Q: The target is a bacterial acyl carrier protein, with this sequence: MTRDEIFARIADLLVEMFELNRDDITLQSHLVNDLDLDSIDAIDMVVKLQEITGKRVPEDQLRKVRTIADVVDLVQAQLAQA

The starting minibinder is: MNNNEISEEELEEYLERLIRLFKKLIARNEELLAKLEEAESSEAKIELLSRIKIYSDIFYEEYFDIIKKILQ

Structure prediction before any mutation:
Amino acid sequence: MTRDEIFARIADLLVEMFELNRDDITLQSHLVNDLDLDSIDAIDMVVKLQEITGKRVPEDQLRKVRTIADVVDLVQAQLAQA
Amino acid sequence: MNNNEISEEELEEYLERLIRLFKKLIARNEELLAKLEEAESSEAKIELLSRIKIYSDIFYEEYFDIIKKILQ
């Protein structure tokens, strides 16, 4: 999947899970500061992504996630680990 | 307002965040524990316990950060 495709899937997921405004979601959006998500919300999102990709995300990588771009990078890395 | 003291507005915001965080952790643990009781394989049980650990670890990190800002 391309980065644009991964971004679109993540944005749709966030709208569904957290009732966010799709227009507020950009690659530069900060999960906490811009989207008002807390650390539990971030884990909820990653857990859902693990169900979709079938790949486990190490906890230390989870702790580094701050922006949507970080989530895209995480998913991209998971998909590269066939 | 003193530079080193938390305002009443800041305190209320931090308390609301903390309460919301606790409620989410409780809900996730209830869901995961119910799944753990129904799990049939060791692999499923270990995965569920791992998920509980991740939520707990991340919760305590944010909890301690918030408490530090309130109590200093």

A: All structures and outcomes here are computed predictions, and none has been measured in a lab.

Q: What does S50Y, on the binder's second helix, do in the first round?

A: Predicted binding stays about the same. Serine hydrogen-bonds to target R56, and tyrosine rests against that residue instead, apparently an even trade. The starting design remains the template.

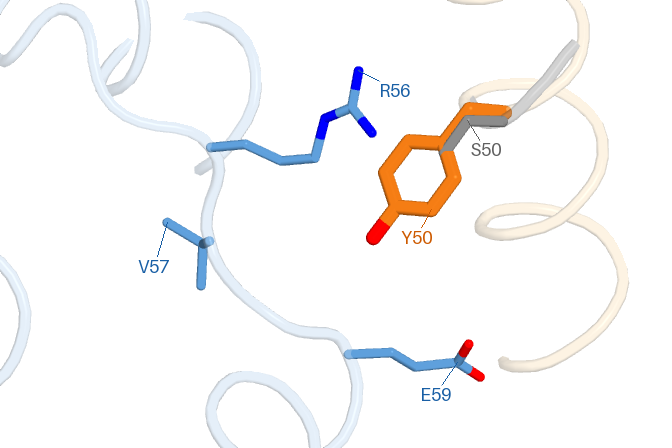
S50Y near target R56 and E59, with the old side chain gray, the new one orange and target residues blue. These views use one predicted model apiece and draw its polar contacts as dashes; the discussion ignores those that don't recur across predictions.

Q: What about R51Y/Y55Q/E62Y, along the same helix?

A: This variant is predicted to bind far more weakly. In the template, binder R51 touches target V47, and binder E62 hydrogen-bonds to target S39. Binder Y55 covers target I40, I43 and V47 while hydrogen-bonding to D44. Glutamine would cover less of that nonpolar surface, but the variant has no reliable placement, and no single replacement can be blamed.

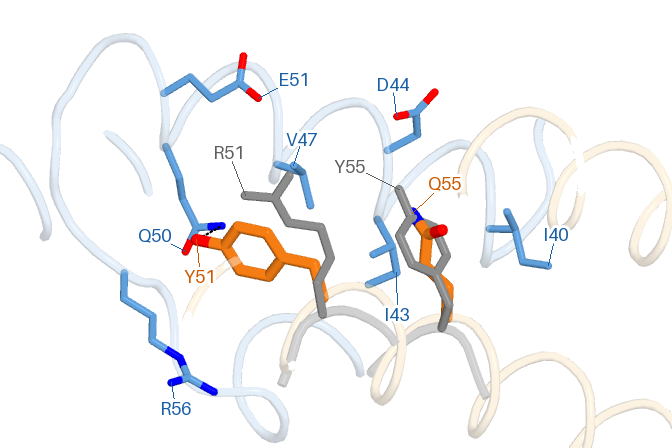
Y55Q and R51Y near target I40, I43, D44 and V47.

Q: And R51E/I54V/E62H?

A: Again, much weaker binding is predicted, with the binder's position uncertain. Valine shortens binder I54, which lies against target I43 and L62, and glutamate brings negative charge toward an acidic protein. Either could hurt, as could disturbing binder E62's hydrogen bonds.

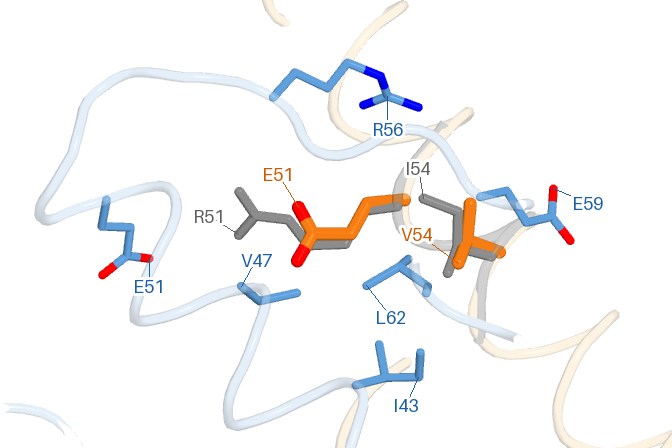
I54V and R51E, laid onto the template's pose, near target I43, V47 and L62.

Q: How does K24R/R28Y/F59Y fare?

A: The prediction is for far weaker binding. On the first helix, binder K24 forms salt bridges with target D38 and D41, and binder R28 with target D44. Binder F59 only grazes target I40. Losing the charge at 28 is a plausible cost, though the complex is too uncertain to confirm it.

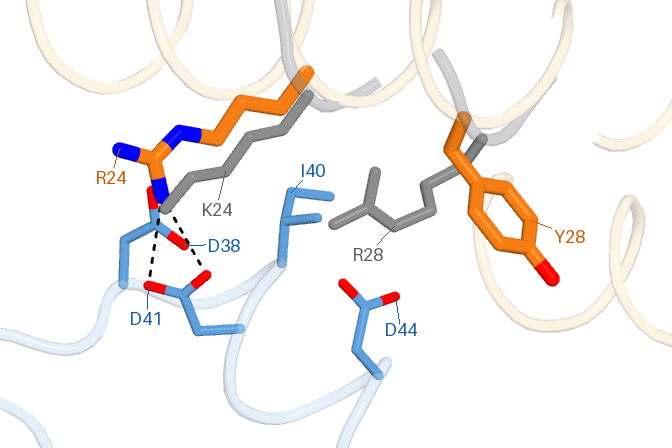
K24R and R28Y near target D38, D41 and D44.

Q: What happens with E62F alone?

A: It is predicted to bind more weakly. Binder E62 sits against the target's D38–S39 loop and hydrogen-bonds to S39, including its backbone. Phenylalanine's ring cannot make those bonds, which probably matters, although the new arrangement is unresolved.

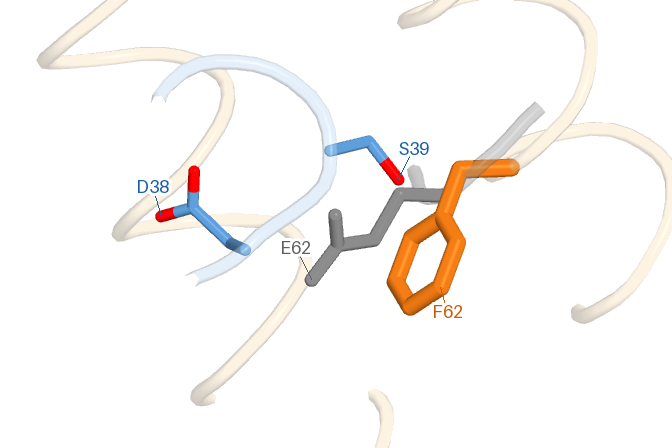
E62F beside target D38 and S39.

Q: What comes of R28M/R51I/D57W?

A: Binding is predicted to be much weaker, and no dependable complex emerges. Tryptophan removes binder D57's charge from beside the like-charged target E59, but methionine gives up the salt bridge to target D44, and isoleucine alters the contact with target V47. Their effects cannot be separated.

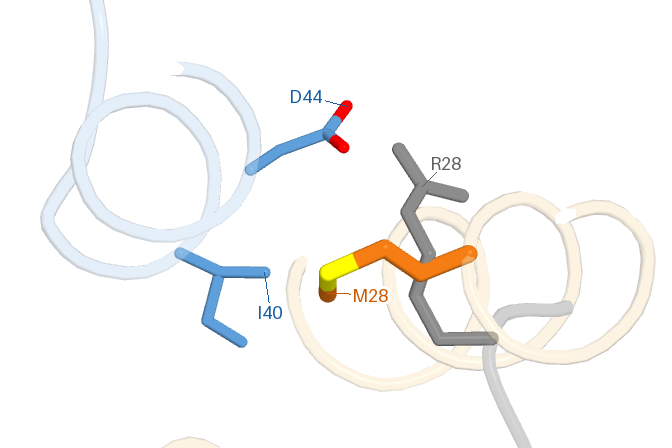
R28M near target I40 and D44.

Q: And R51G/Y55F/I58W?

A: This combination is expected to bind far more weakly. Glycine removes the side chain touching target V47 and tends to destabilize helices. Phenylalanine lacks the hydroxyl for target D44, and tryptophan may crowd the spot where binder I58 meets target S39 and I43. Without a trustworthy structure, these remain possibilities.

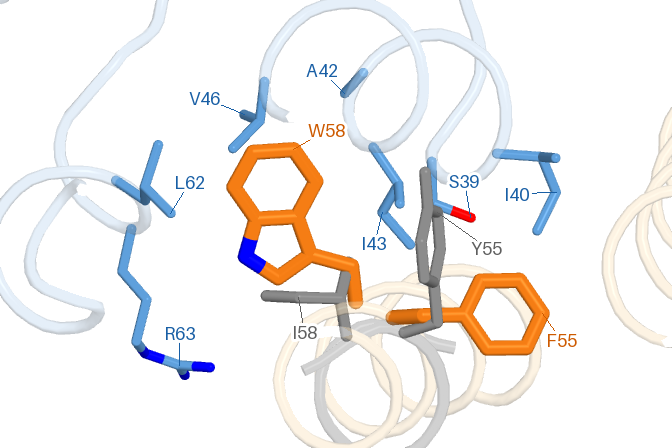
I58W and Y55F near target S39, I40 and I43.

Q: What does R51W do by itself?

A: It is predicted to bind far more tightly. Where arginine touches only target V47, tryptophan spreads across target I43, V47, Q50 and L62. Its broad ring seems well suited to burying this largely nonpolar patch. Earlier replacements at 51 all came with other changes, so their individual merits are unknown. The R51W design becomes the template.

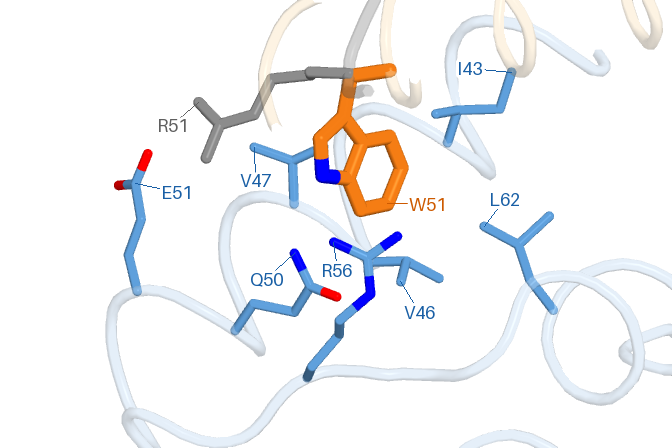
R51W among target I43, V47, Q50 and L62.

Q: On that template, what about Y55R?

A: Predicted binding becomes much weaker. Arginine turns the hydrogen bond with target D44 into a salt bridge and still touches target I43, but loses target I40. The charge pair apparently cannot make up for a ring lying over both isoleucines.

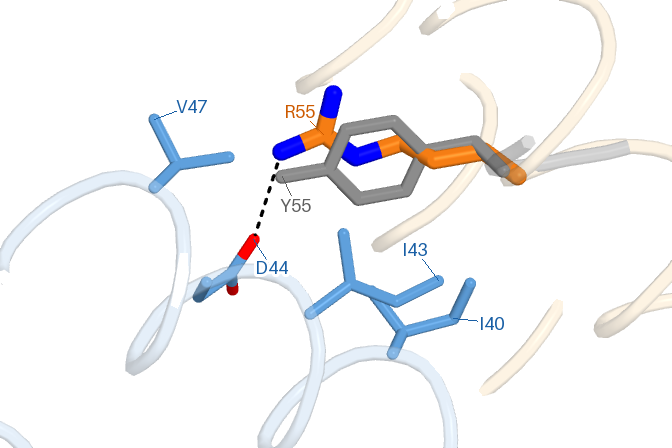
Y55R near target I40, I43 and D44.

Q: And E47M, earlier in the second helix?

A: The variant is predicted to bind more weakly. Binder E47 forms a salt bridge with target R56, while methionine finds no lasting contact. This suggests that the negative charge is useful here.

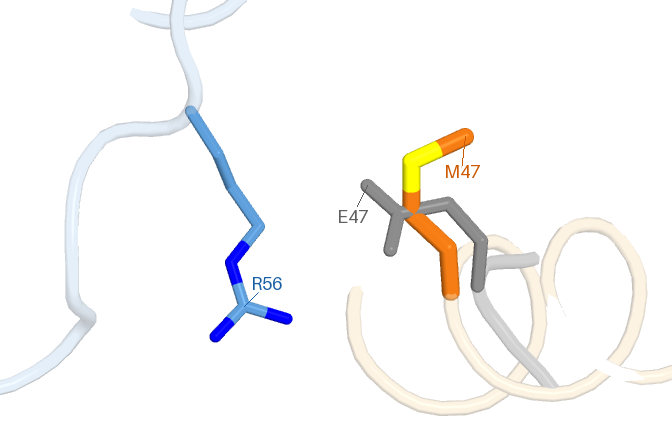
E47M near target R56.

Q: How does S7T/S50Y/D57E turn out?

A: It is predicted to bind more tightly, and becomes the template. Binder Y50 lies against target R56 and E59, replacing serine's hydrogen bond to R56. Binder E57, like the aspartate before it, pairs with target R63 while sitting near the negative E59. Binder position 7, in a loop, makes no lasting target contact either way. The tyrosine's wider contact may help, but S50Y alone was neutral on the starting design, so the credit stays with the group.

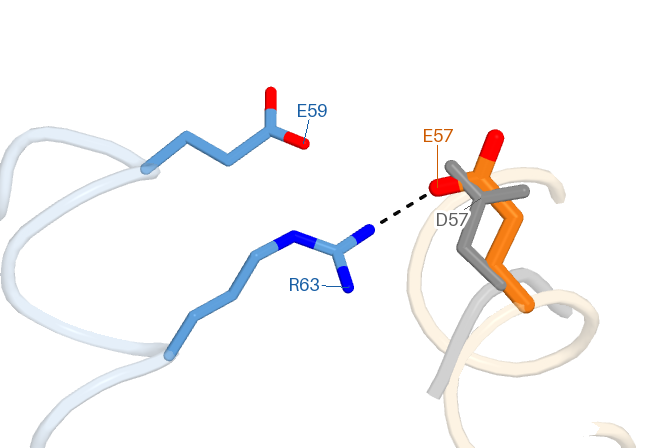
D57E near target E59 and R63.

Q: What about L21R/K24N/Y50K?

A: Far weaker binding is predicted, with no credible docking. Arginine puts a charge where binder L21 meets target D38 and I40, and asparagine cannot keep binder K24's salt bridges to target D38 and D41. Lysine replaces the ring beside target R56 with a like charge. Any of these might contribute.

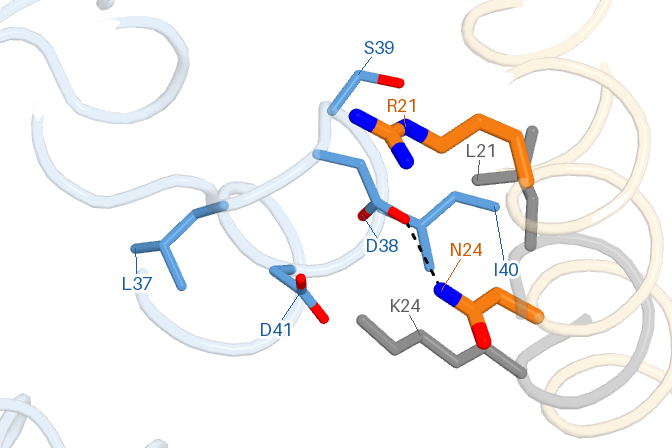
K24N and L21R near target D38, I40 and D41.

Q: And K35A, on the first helix?

A: Predicted binding is essentially unchanged. Neither side chain stays in contact with the target. Binder Y55 picks up a contact with target V47, to no evident benefit, and the template is kept.

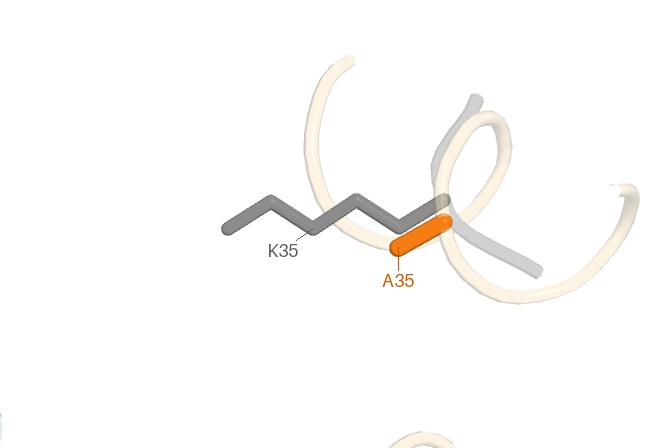
K35A, with no target residue close enough to be drawn.

Q: What is the effect of K53R/I58F/D65E?

A: Together they are predicted to bind more tightly, giving a new template. Binder F58 keeps isoleucine's contacts with target S39, I43 and R63, reaches target L62, and adds a backbone hydrogen bond with S39. Binder R53 retains lysine's salt bridge to target E59 and its proximity to the positive R63, while binder position 65 stays clear of the target. Fuller packing at 58 is a reasonable explanation, but no variant isolates it.

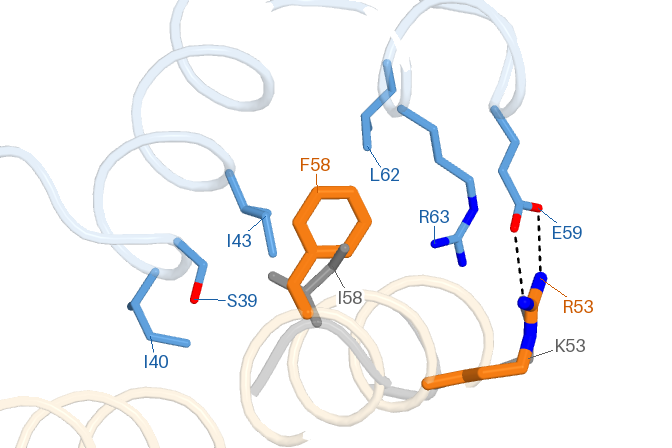
I58F and K53R near target S39, I43, E59, L62 and R63.

Q: How about L25M/E57S/E62K?

A: The design is predicted to bind much more weakly. Binder K62 loses glutamate's hydrogen bonds to target S39 and only brushes target V32 and S39. Binder S57 trades the salt bridge with target R63 for a hydrogen bond, and binder position 25 still just skims target I40. A new hydrogen bond from binder Y50 to target V57's backbone evidently does not compensate. The loss at 62 echoes E62F, though it may be only part of the cause.

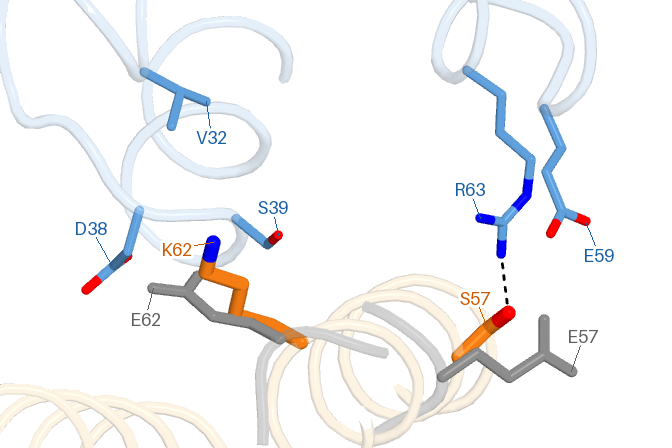
E62K and E57S near target D38, S39, E59 and R63.

Q: And L25F/I46E/E47D?

A: Predicted binding holds roughly level, so the template stays. Binder F25 sits more fully against target I40, binder D47 preserves the salt bridge to target R56, and binder position 46 remains out of contact. Binder F58 loses its backbone hydrogen bond with target S39, so small gains and losses may cancel.

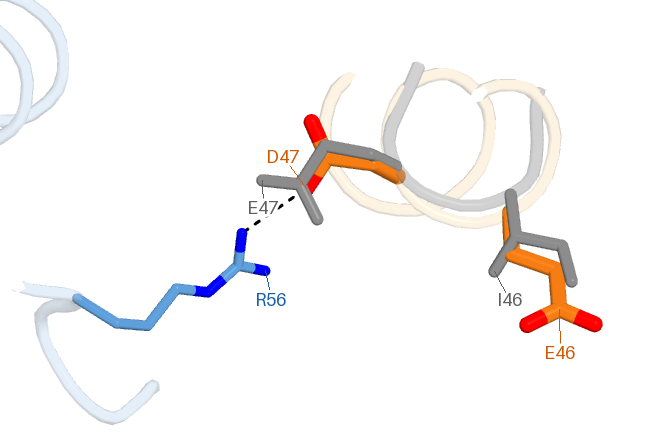
E47D and I46E near target R56.

Q: What does Y50S/W51Q/R53K do?

A: Weaker binding is predicted. Binder S50 returns to hydrogen-bonding with target R56, and binder K53 keeps the salt bridge to target E59. Binder Q51, however, holds none of tryptophan's contacts with target I43, V47, Q50 and L62. Given the R51W result, that is the likeliest cause, although binder F58 also slips off target S39.

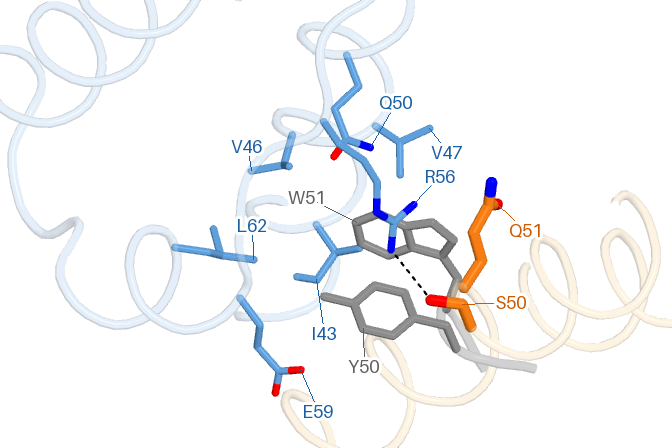
W51Q and Y50S near target I43, V47, Q50, R56 and L62.

Q: And R53F?

A: It is predicted to bind more weakly. The salt bridge with target E59 disappears, and phenylalanine makes no stable contact in its place. Binder Y50 also loses touch with target E59, and binder F58 with target S39. The positive charge seems worth having despite the nearby target R63.

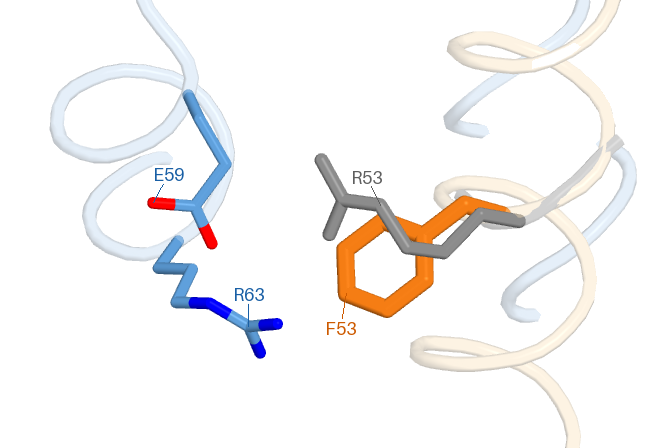
R53F near target E59 and R63.

Q: What about E47D on its own?

A: There is no appreciable change in predicted binding, and the template stands. Aspartate still pairs with target R56. Taken with E47M, this suggests that charge matters more than length here.

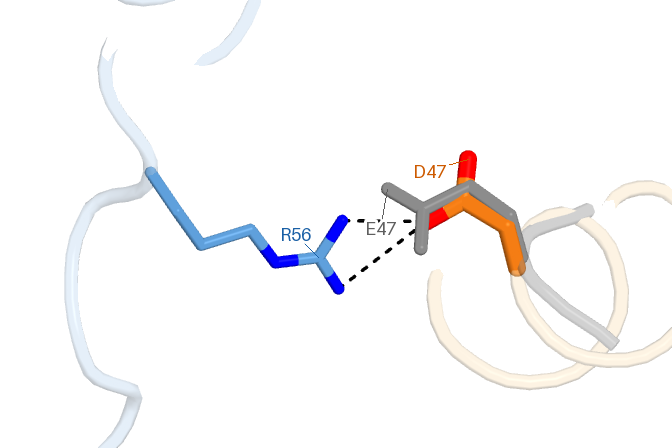
E47D beside target R56.

Q: Which design is best overall?

A: The template carrying S7T/S50Y/R51W/K53R/D57E/I58F/D65E is predicted to bind far more tightly than the starting design, with a confidently modelled interface. Its sequence is: MNNNEITEEELEEYLERLIRLFKKLIARNEELLAKLEEAESSEAKIELLYWIRIYSEFFYEEYFEIIKKILQ

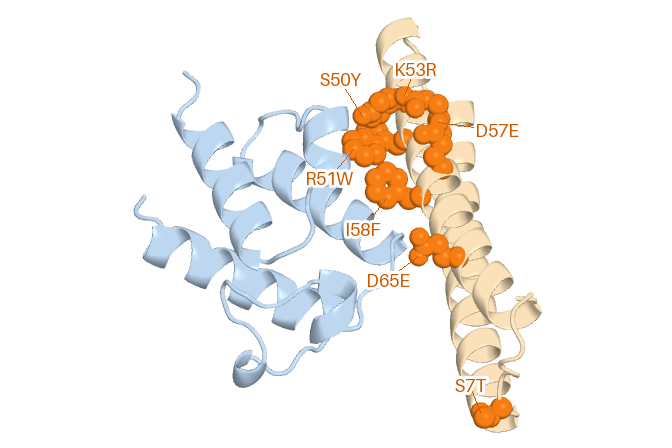
The final complex, with the target pale blue, the binder pale orange and side chains that differ from the start as orange spheres.

Q: What does this target want from a binder?

A: The predictions favor a nonpolar center on the binder's second helix, covering target I40, I43, V47 and L62. Tryptophan at binder position 51 has the clearest support, and tyrosine at 55 provides both packing and a hydrogen bond to target D44. Binder I54 and F58 complete the center, with Y50 beside it, though their individual contributions are less certain.

Around that center, the predictions favor matched polar partners: an acid of either length at binder 47 for target R56, a positive side chain at 53 for target E59, and glutamate at 62 for target S39. The best design also pairs binder E57 and E61 with target R63, rests binder L21 on target I40, and sets binder K24 and R28 against target D38, D41 and D44, although none of these is tested alone.

The changes to avoid, according to the predictions, are giving up the rings at binder 51 and 55, even for a salt bridge at 55, and putting nonpolar side chains in place of the charged ones at 47, 53 and 62.